Shaping a nanobody against a Flavobacterium recombinase domain-containing protein

A tyrosine sits on a helix just ahead of a run of lysines in our target, a recombinase domain-containing protein from Flavobacterium. The binder is a nanobody, numbered sequentially along its chain. All structures and outcomes here come from computation, and none has been measured.

Target: MINDNQKDTIISVLGKHYSPKIIEYLNKKKICNSNGNPFSSASIQKIVSGIQKNDIVELQIVNLVTAVKKRNEKTAKKLQTLL

Starting nanobody: QVQLVESGGGVVQAGGSLRLSCAASGSGYEITNMAWYRQAPGNVRRLVAAILMSTGAANYEDSVRGRFTISRDNAENTVSLQMNSLKPEDTAIYYCNVDAFDEGSLELKNSWGQGTQVTVSS

This is the structural model for those sequences.
Amino acid sequence: MINDNQKDTIISVLGKHYSPKIIEYLNKKKICNSNGNPFSSASIQKIVSGIQKNDIVELQIVNLVTAVKKRNEKTAKKLQTLL
Amino acid sequence: QVQLVESGGGVVQAGGSLRLSCAASGSGYEITNMAWYRQAPGNVRRLVAAILMSTGAANYEDSVRGRFTISRDNAENTVSLQMNSLKPEDTAIYYCNVDAFDEGSLELKNSWGQGTQVTVSS
Repeated sequence: MINDNQKDTIISVLGKHYSPKIIEYLNKKKICNSNGNPFSSASIQKIVSGIQKNDIVELQIVNLVTAVKKRNEKTAKKLQTLL
Repeated sequence: QVQLVESGGGVVQAGGSLRLSCAASGSGYEITNMAWYRQAPGNVRRLVAAILMSTGAANYEDSVRGRFTISRDNAENTVSLQMNSLKPEDTAIYYCNVDAFDEGSLELKNSWGQGTQVTVSS
């Protein structure tokens, strides 16, 4: 289950509109809900808010957030060379 | 570009075992997630197991939990799927899937293997 601190990290890294970004990522990986359909924005919001457990989706969110954080850190280091 | 080499598929009797392997290669990439998917005839491709390469944290589809084990080798960028107690319903094409961070472009890339057939006869 995603806790409040983890939710804050997801929002900080992906933004307030995190659901479309997570959904796009899951679709590229062909990860579907139990009906074989893409996850809805409502389902992603429940998982990120800690209301619904989904171990596979939670692991994929961690992977996505980690990659975006790394990209942001490298971009910030490159921008420092302008000073 | 990440290149994937899958191996280990084949024909086996029910109750038997197979070990699938997938090696990811390519300079300038950090492999972050590796997974196995399968597609049975007439069905959509579904996740079987996934592993986070940094921690070894793994997750499984319910129907394979306790029978299949995903494992990693960070030095070789390889993931394996040990499949025990195989059943006819495990018959499918198994696909390796990889997330890789491209250190040059700073983008997360996703790549699929070409698939390996697993057939479990009764």

Each candidate changes a binder residue in the template, the best design so far, and is compared with it. The starting template has no reliably modelled position on the target.

Problem: Leu52→Ile alters CDR2, whose contacts are uncertain. How should it rank against the template in predicted binding?

Solution: Below it. The candidate's position is also unsettled, so contacts offer no explanation.

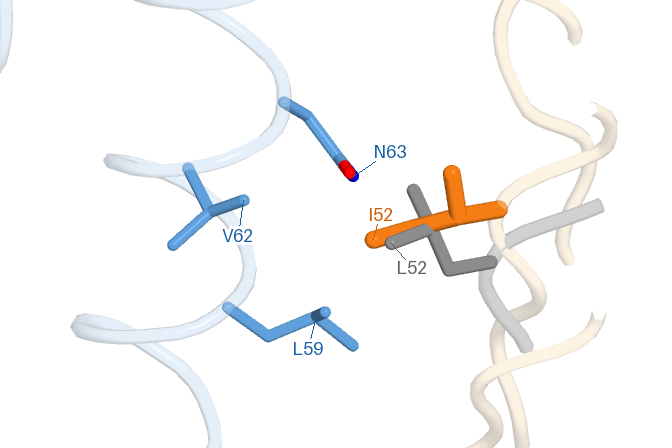
Leu52→Ile near target Leu59, Val62 and Asn63, with the old side chain gray, the new one orange and target residues blue. The close-ups each come from a single predicted structure, whose polar contacts are dashed; only those that persist from model to model count as bonds in the text.

Problem: Phe101→Trp enlarges a CDR3 ring with no established partners. Does it improve predicted affinity?

Solution: No, predicted affinity is poorer. Without a dependable complex, the cause stays open.

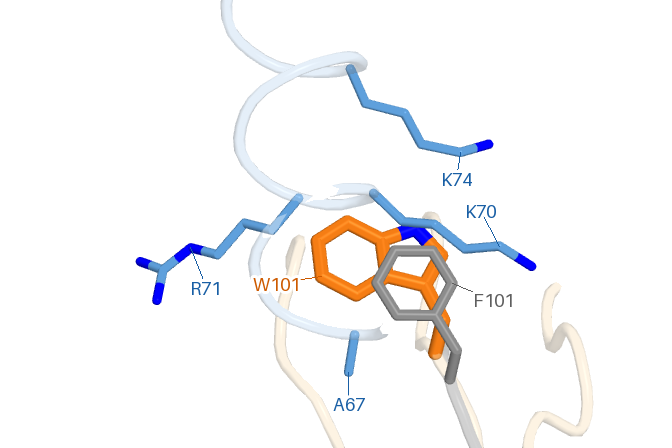
Phe101→Trp near target Ala67, Lys70, Arg71 and Lys74.

Problem: Leu108→Val shortens a CDR3 side chain whose contacts are unknown. Would discarding it mean missing a better predicted binder?

Solution: No, modelled binding declines. Neither design docks convincingly enough to show why.

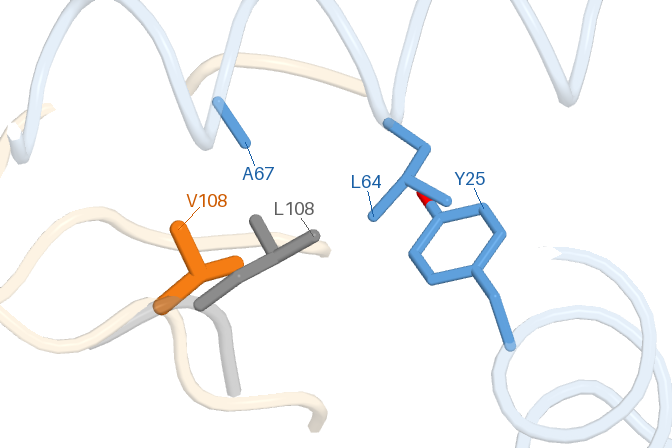
Leu108→Val near target Tyr25, Leu64 and Ala67.

Problem: Leu106→Asn makes another unplaced CDR3 residue polar. Is it a predicted gain in affinity?

Solution: No, computed affinity is about unchanged, and the binder's position remains uncertain.

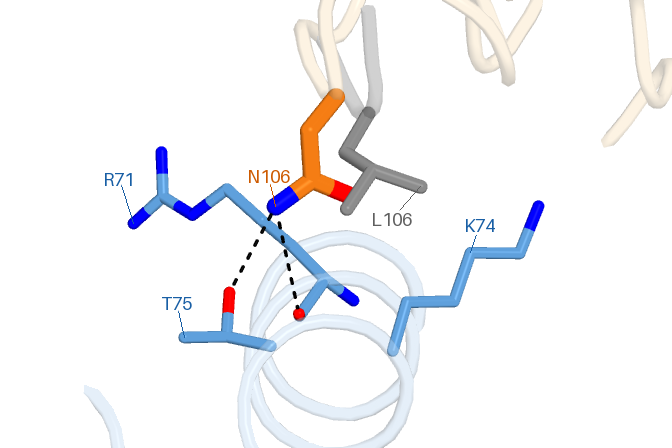
Leu106→Asn near target Arg71, Lys74 and Thr75.

Problem: Asn59→Arg puts a long, positive side chain in CDR2, where the asparagine has no clear contacts. What does it do to predicted binding?

Solution: It strengthens predicted binding greatly, and a credible complex appears. Arg59 lies against target Asp55, Ile56 and Leu59, probably because its long stem reaches a surface that asparagine cannot. This candidate becomes the template.

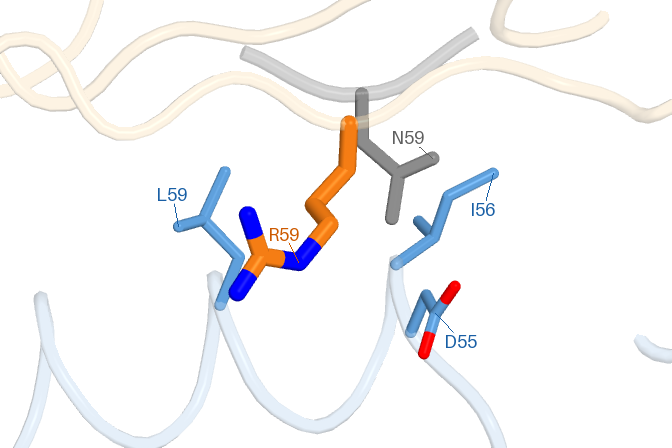
Asn59→Arg with target Asp55, Ile56 and Leu59.

Problem: Asn33→Asp adds negative charge to a CDR1 residue resting on target Asn63. Where does it rank in predicted binding?

Solution: Far below the template. Asp33 keeps that contact and forms a salt bridge with target Lys29, but binder Asn97 loses its hydrogen bond to that lysine. Binder Leu47 also leaves target Ile31, and binder Phe101 leaves target Ala67. The new charge pair seems to disrupt more than it adds.

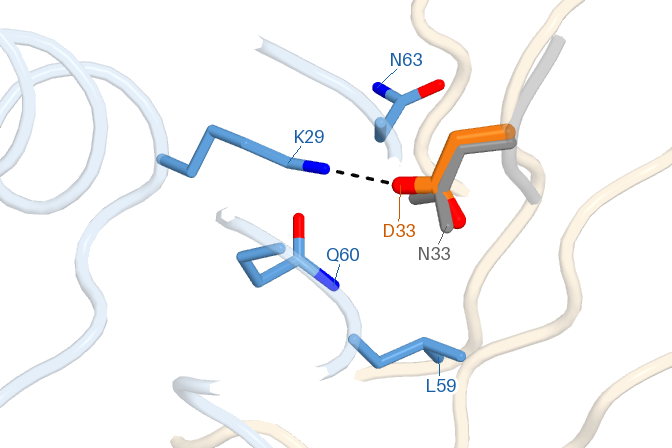
Asn33→Asp with target Lys29, Leu59, Gln60 and Asn63.

Problem: Glu30→Trp replaces a CDR1 residue that forms a salt bridge with target Lys70. Is predicted affinity better?

Solution: No, it is computed to be much poorer, and the complex becomes unreliable. The bulky ring may not fit here.

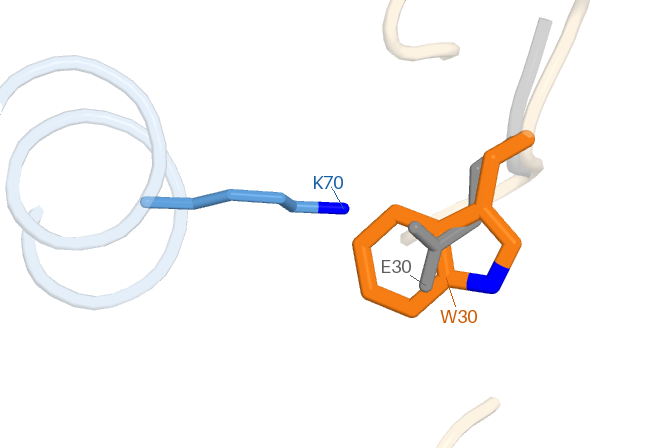
Glu30→Trp near target Lys70, with the candidate laid onto the earlier design's pose.

Problem: Asn110→Gln lengthens a CDR3 residue that only grazes target Lys28 and Lys29. Would skipping it forfeit a better predicted binder?

Solution: No, modelled binding is about the same. Gln110 brushes those lysines and target Tyr25, apparently too lightly to matter. Binder Asn33 gains a hydrogen bond to target Gln60, and binder Arg65 a salt bridge to target Asp55, without evident benefit.

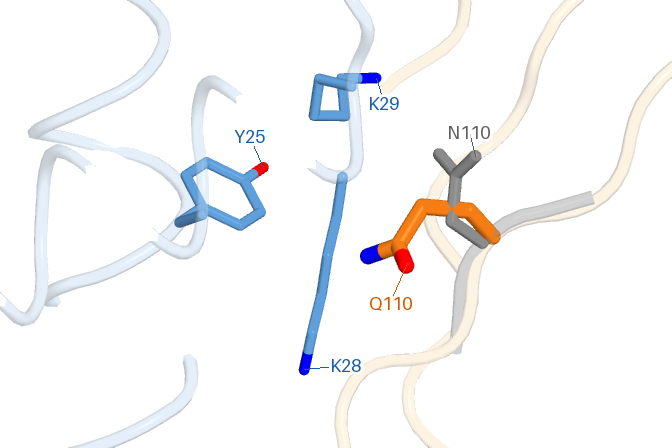
Asn110→Gln with target Tyr25, Lys28 and Lys29.

Problem: Phe101→Asn removes the CDR3 ring, which now lies against target Ala67, Lys70, Arg71 and Lys74. Does predicted affinity rise?

Solution: No, it falls sharply, and the model loses its firm placement. Lysine and arginine have greasy stems, which a small amide probably cannot cover as phenylalanine does.

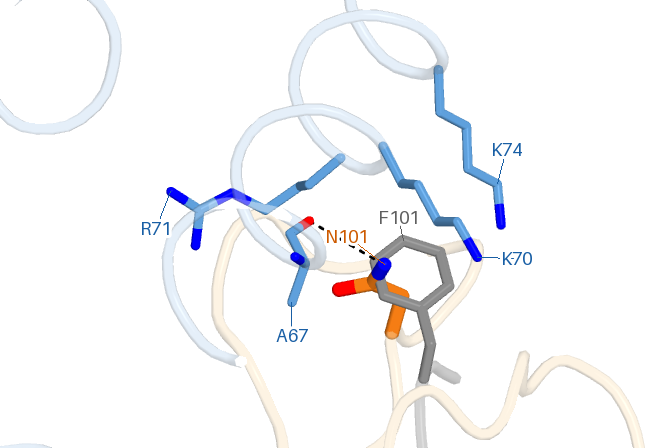
Phe101→Asn with target Ala67, Lys70, Arg71 and Lys74.

Problem: Arg59→Asp reverses the charge of the CDR2 residue touching target Asp55, Ile56 and Leu59. What happens to modelled binding?

Solution: It weakens greatly in the model, leaving no trustworthy complex. Aspartate is short, like the original asparagine, and target Asp55 may repel it too.

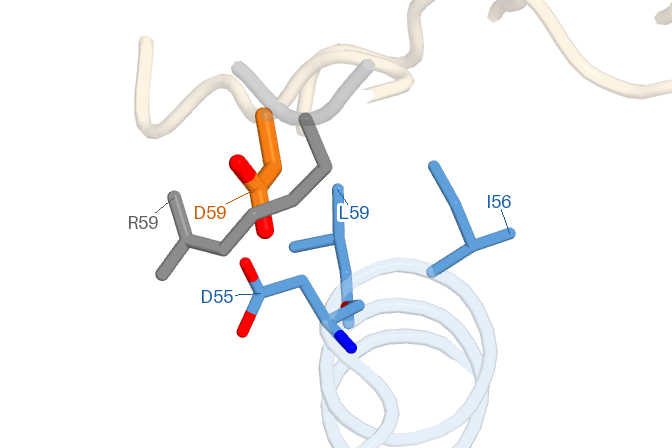
Arg59→Asp with target Asp55, Ile56 and Leu59.

Problem: Ala57→Met extends a CDR2 residue that scarcely reaches target Leu59. How does it rank in predicted binding?

Solution: Level with the template. Met57 settles against that leucine, and binder Arg65 pairs with target Asp55. The contacts do not explain why these additions bring no gain.

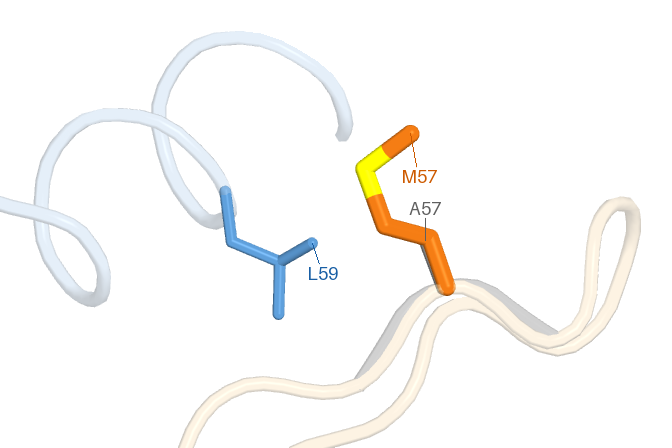
Ala57→Met with target Leu59.

Problem: Asn110→Ile puts a branched hydrocarbon in CDR3, where asparagine skims target Lys28 and Lys29. Does it give better predicted affinity?

Solution: Yes, computed affinity improves. Ile110 nestles against target Tyr25, Lys28 and Lys29. The ring and lysine stems apparently suit a nonpolar partner better than either amide. The template now includes Ile110.

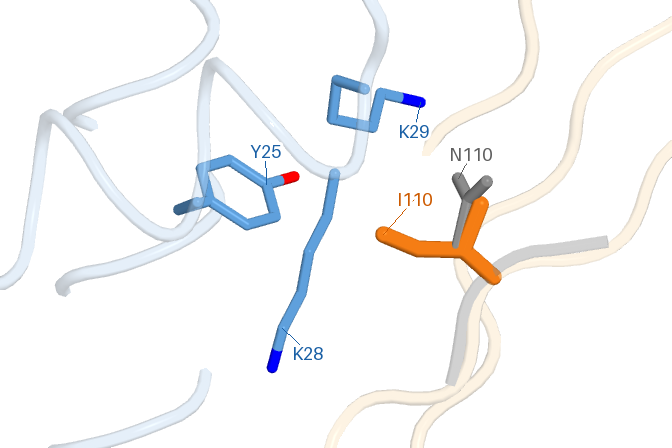
Asn110→Ile with target Tyr25, Lys28 and Lys29.

Problem: Leu108→Ser shrinks a CDR3 residue that now rests on target Tyr25 and Ala67. Would dropping it mean missing a better predicted binder?

Solution: No, modelled binding declines steeply. Ser108 only grazes Ala67. Binder Phe101 loses target Ala67, while binder Leu106 trades target Arg71 for Lys78. Since valine also fared worse, leucine's reach and greasy bulk probably help seat the loop.

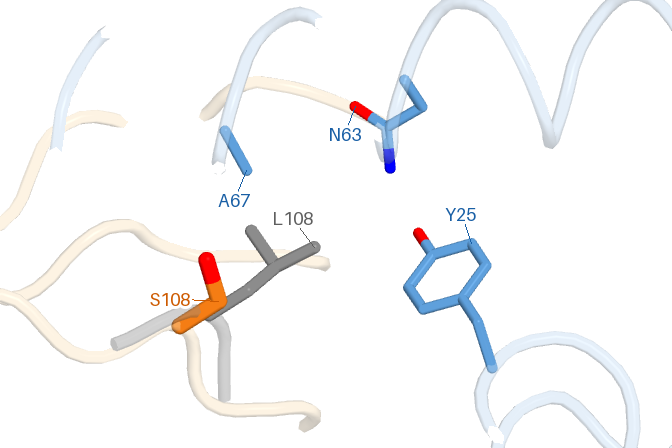
Leu108→Ser with target Tyr25, Asn63 and Ala67.

Problem: Asn33→Gln lengthens the CDR1 amide that lies against target Asn63. Is it a predicted gain in affinity?

Solution: Yes, modelled affinity improves. Gln33 keeps that contact and hydrogen-bonds to target Tyr25 and Gln60. Its extra reach, without aspartate's charge, seems to outweigh packing lost between binder Tyr37 and target Lys30, and between binder Leu47 and target Ile31. Gln33 joins the template.

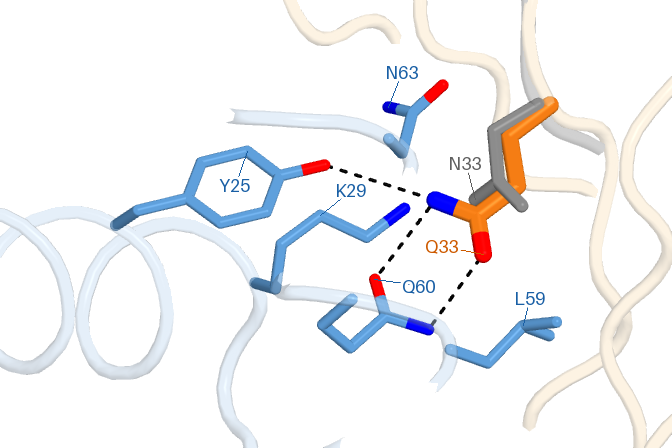
Asn33→Gln with target Tyr25, Lys29, Leu59, Gln60 and Asn63.

Problem: Asp99→Tyr replaces a CDR3 residue that hydrogen-bonds to target Tyr25 and Asn63 and lies against target Lys29 in a salt bridge. What does it do to predicted binding?

Solution: It weakens predicted binding severely, and the docking becomes doubtful. A large neutral ring cannot supply the salt bridge and probably crowds this polar network.

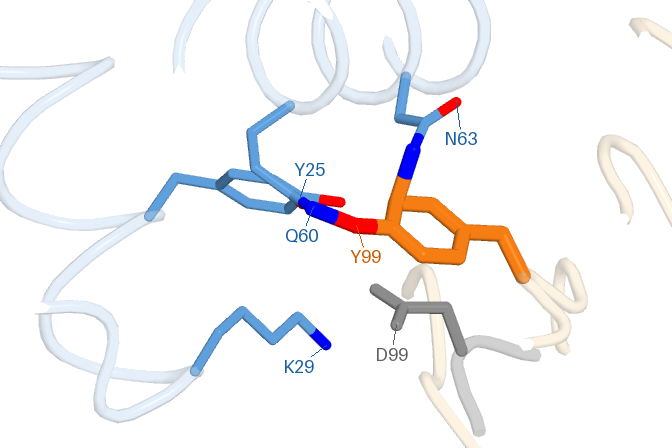
Asp99→Tyr with target Tyr25, Lys29, Gln60 and Asn63.

Problem: Arg59→Gln removes the charge from the CDR2 residue covering target Asp55, Ile56 and Leu59. Where does it rank in predicted binding?

Solution: Level with the template, which keeps Arg59. Glutamine covers the same residues, suggesting that length matters more than positive charge.

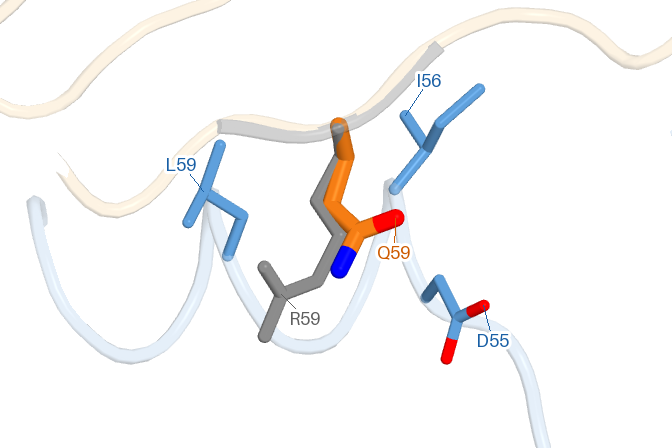
Arg59→Gln with target Asp55, Ile56 and Leu59.

Problem: Glu30→Ser shortens the CDR1 residue paired with target Lys70. Is predicted affinity better?

Solution: No, it is computed to be about equal. Ser30 makes only glancing contact with Lys70. The salt bridge therefore looks dispensable, and tryptophan's trouble was more likely its bulk.

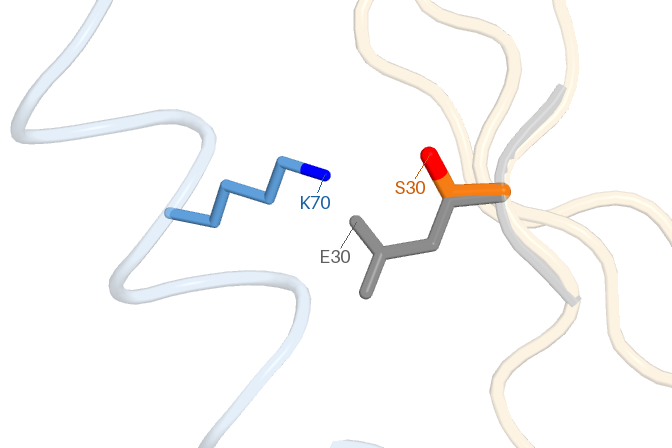
Glu30→Ser with target Lys70.

Problem: Glu103→Asp trims a CDR3 residue that forms a salt bridge with target Lys74. Would leaving it out forfeit a better predicted binder?

Solution: No, modelled binding holds steady. Asp103 keeps the bridge, perhaps because the flexible lysine accommodates either length.

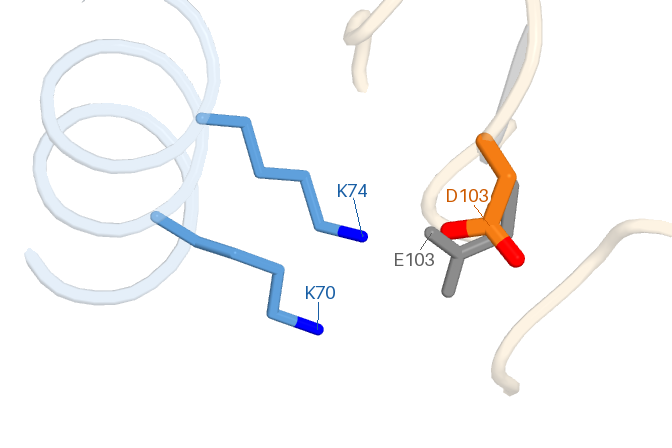
Glu103→Asp with target Lys70 and Lys74.

The best design carries Asn59→Arg, Asn110→Ile and Asn33→Gln. It has a confidently modelled interface and is predicted to bind far better than the start.

Final nanobody: QVQLVESGGGVVQAGGSLRLSCAASGSGYEITQMAWYRQAPGNVRRLVAAILMSTGAARYEDSVRGRFTISRDNAENTVSLQMNSLKPEDTAIYYCNVDAFDEGSLELKISWGQGTQVTVSS

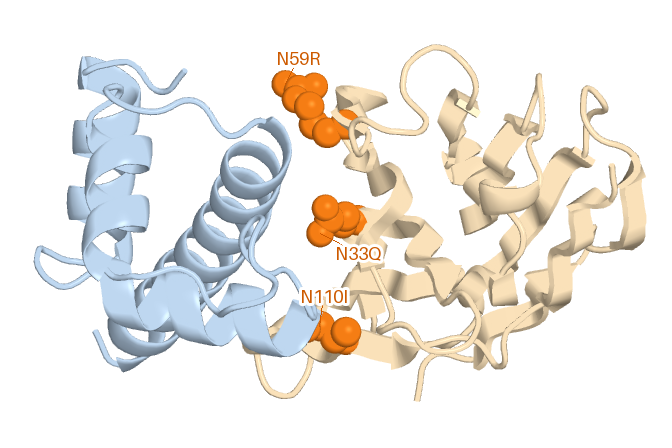
The final complex, with the target pale blue, the binder pale orange and side chains that differ from the start as orange spheres.

The predictions favor polar partners around target Tyr25, Lys29, Gln60 and Asn63: a compact acid at binder position 99 and a long, neutral amide at 33. They also favor nonpolar cover for this lysine-rich surface, with binder Ile110 on target Tyr25 and the neighboring lysines, binder Leu108 on target Tyr25 and Ala67, and binder Phe101 along the helix from target Ala67 to Lys74. Binder position 59 needs enough length to lie across target Asp55, Ile56 and Leu59, and arginine or glutamine serves.

The models tolerate serine at binder position 30 and either acid at 103. They disfavor large rings at 30 and 99, aspartate at 33 and 59, and small polar residues at 101 and 108. Although the site is rich in positive charge, an added salt bridge is no guarantee of better predicted binding.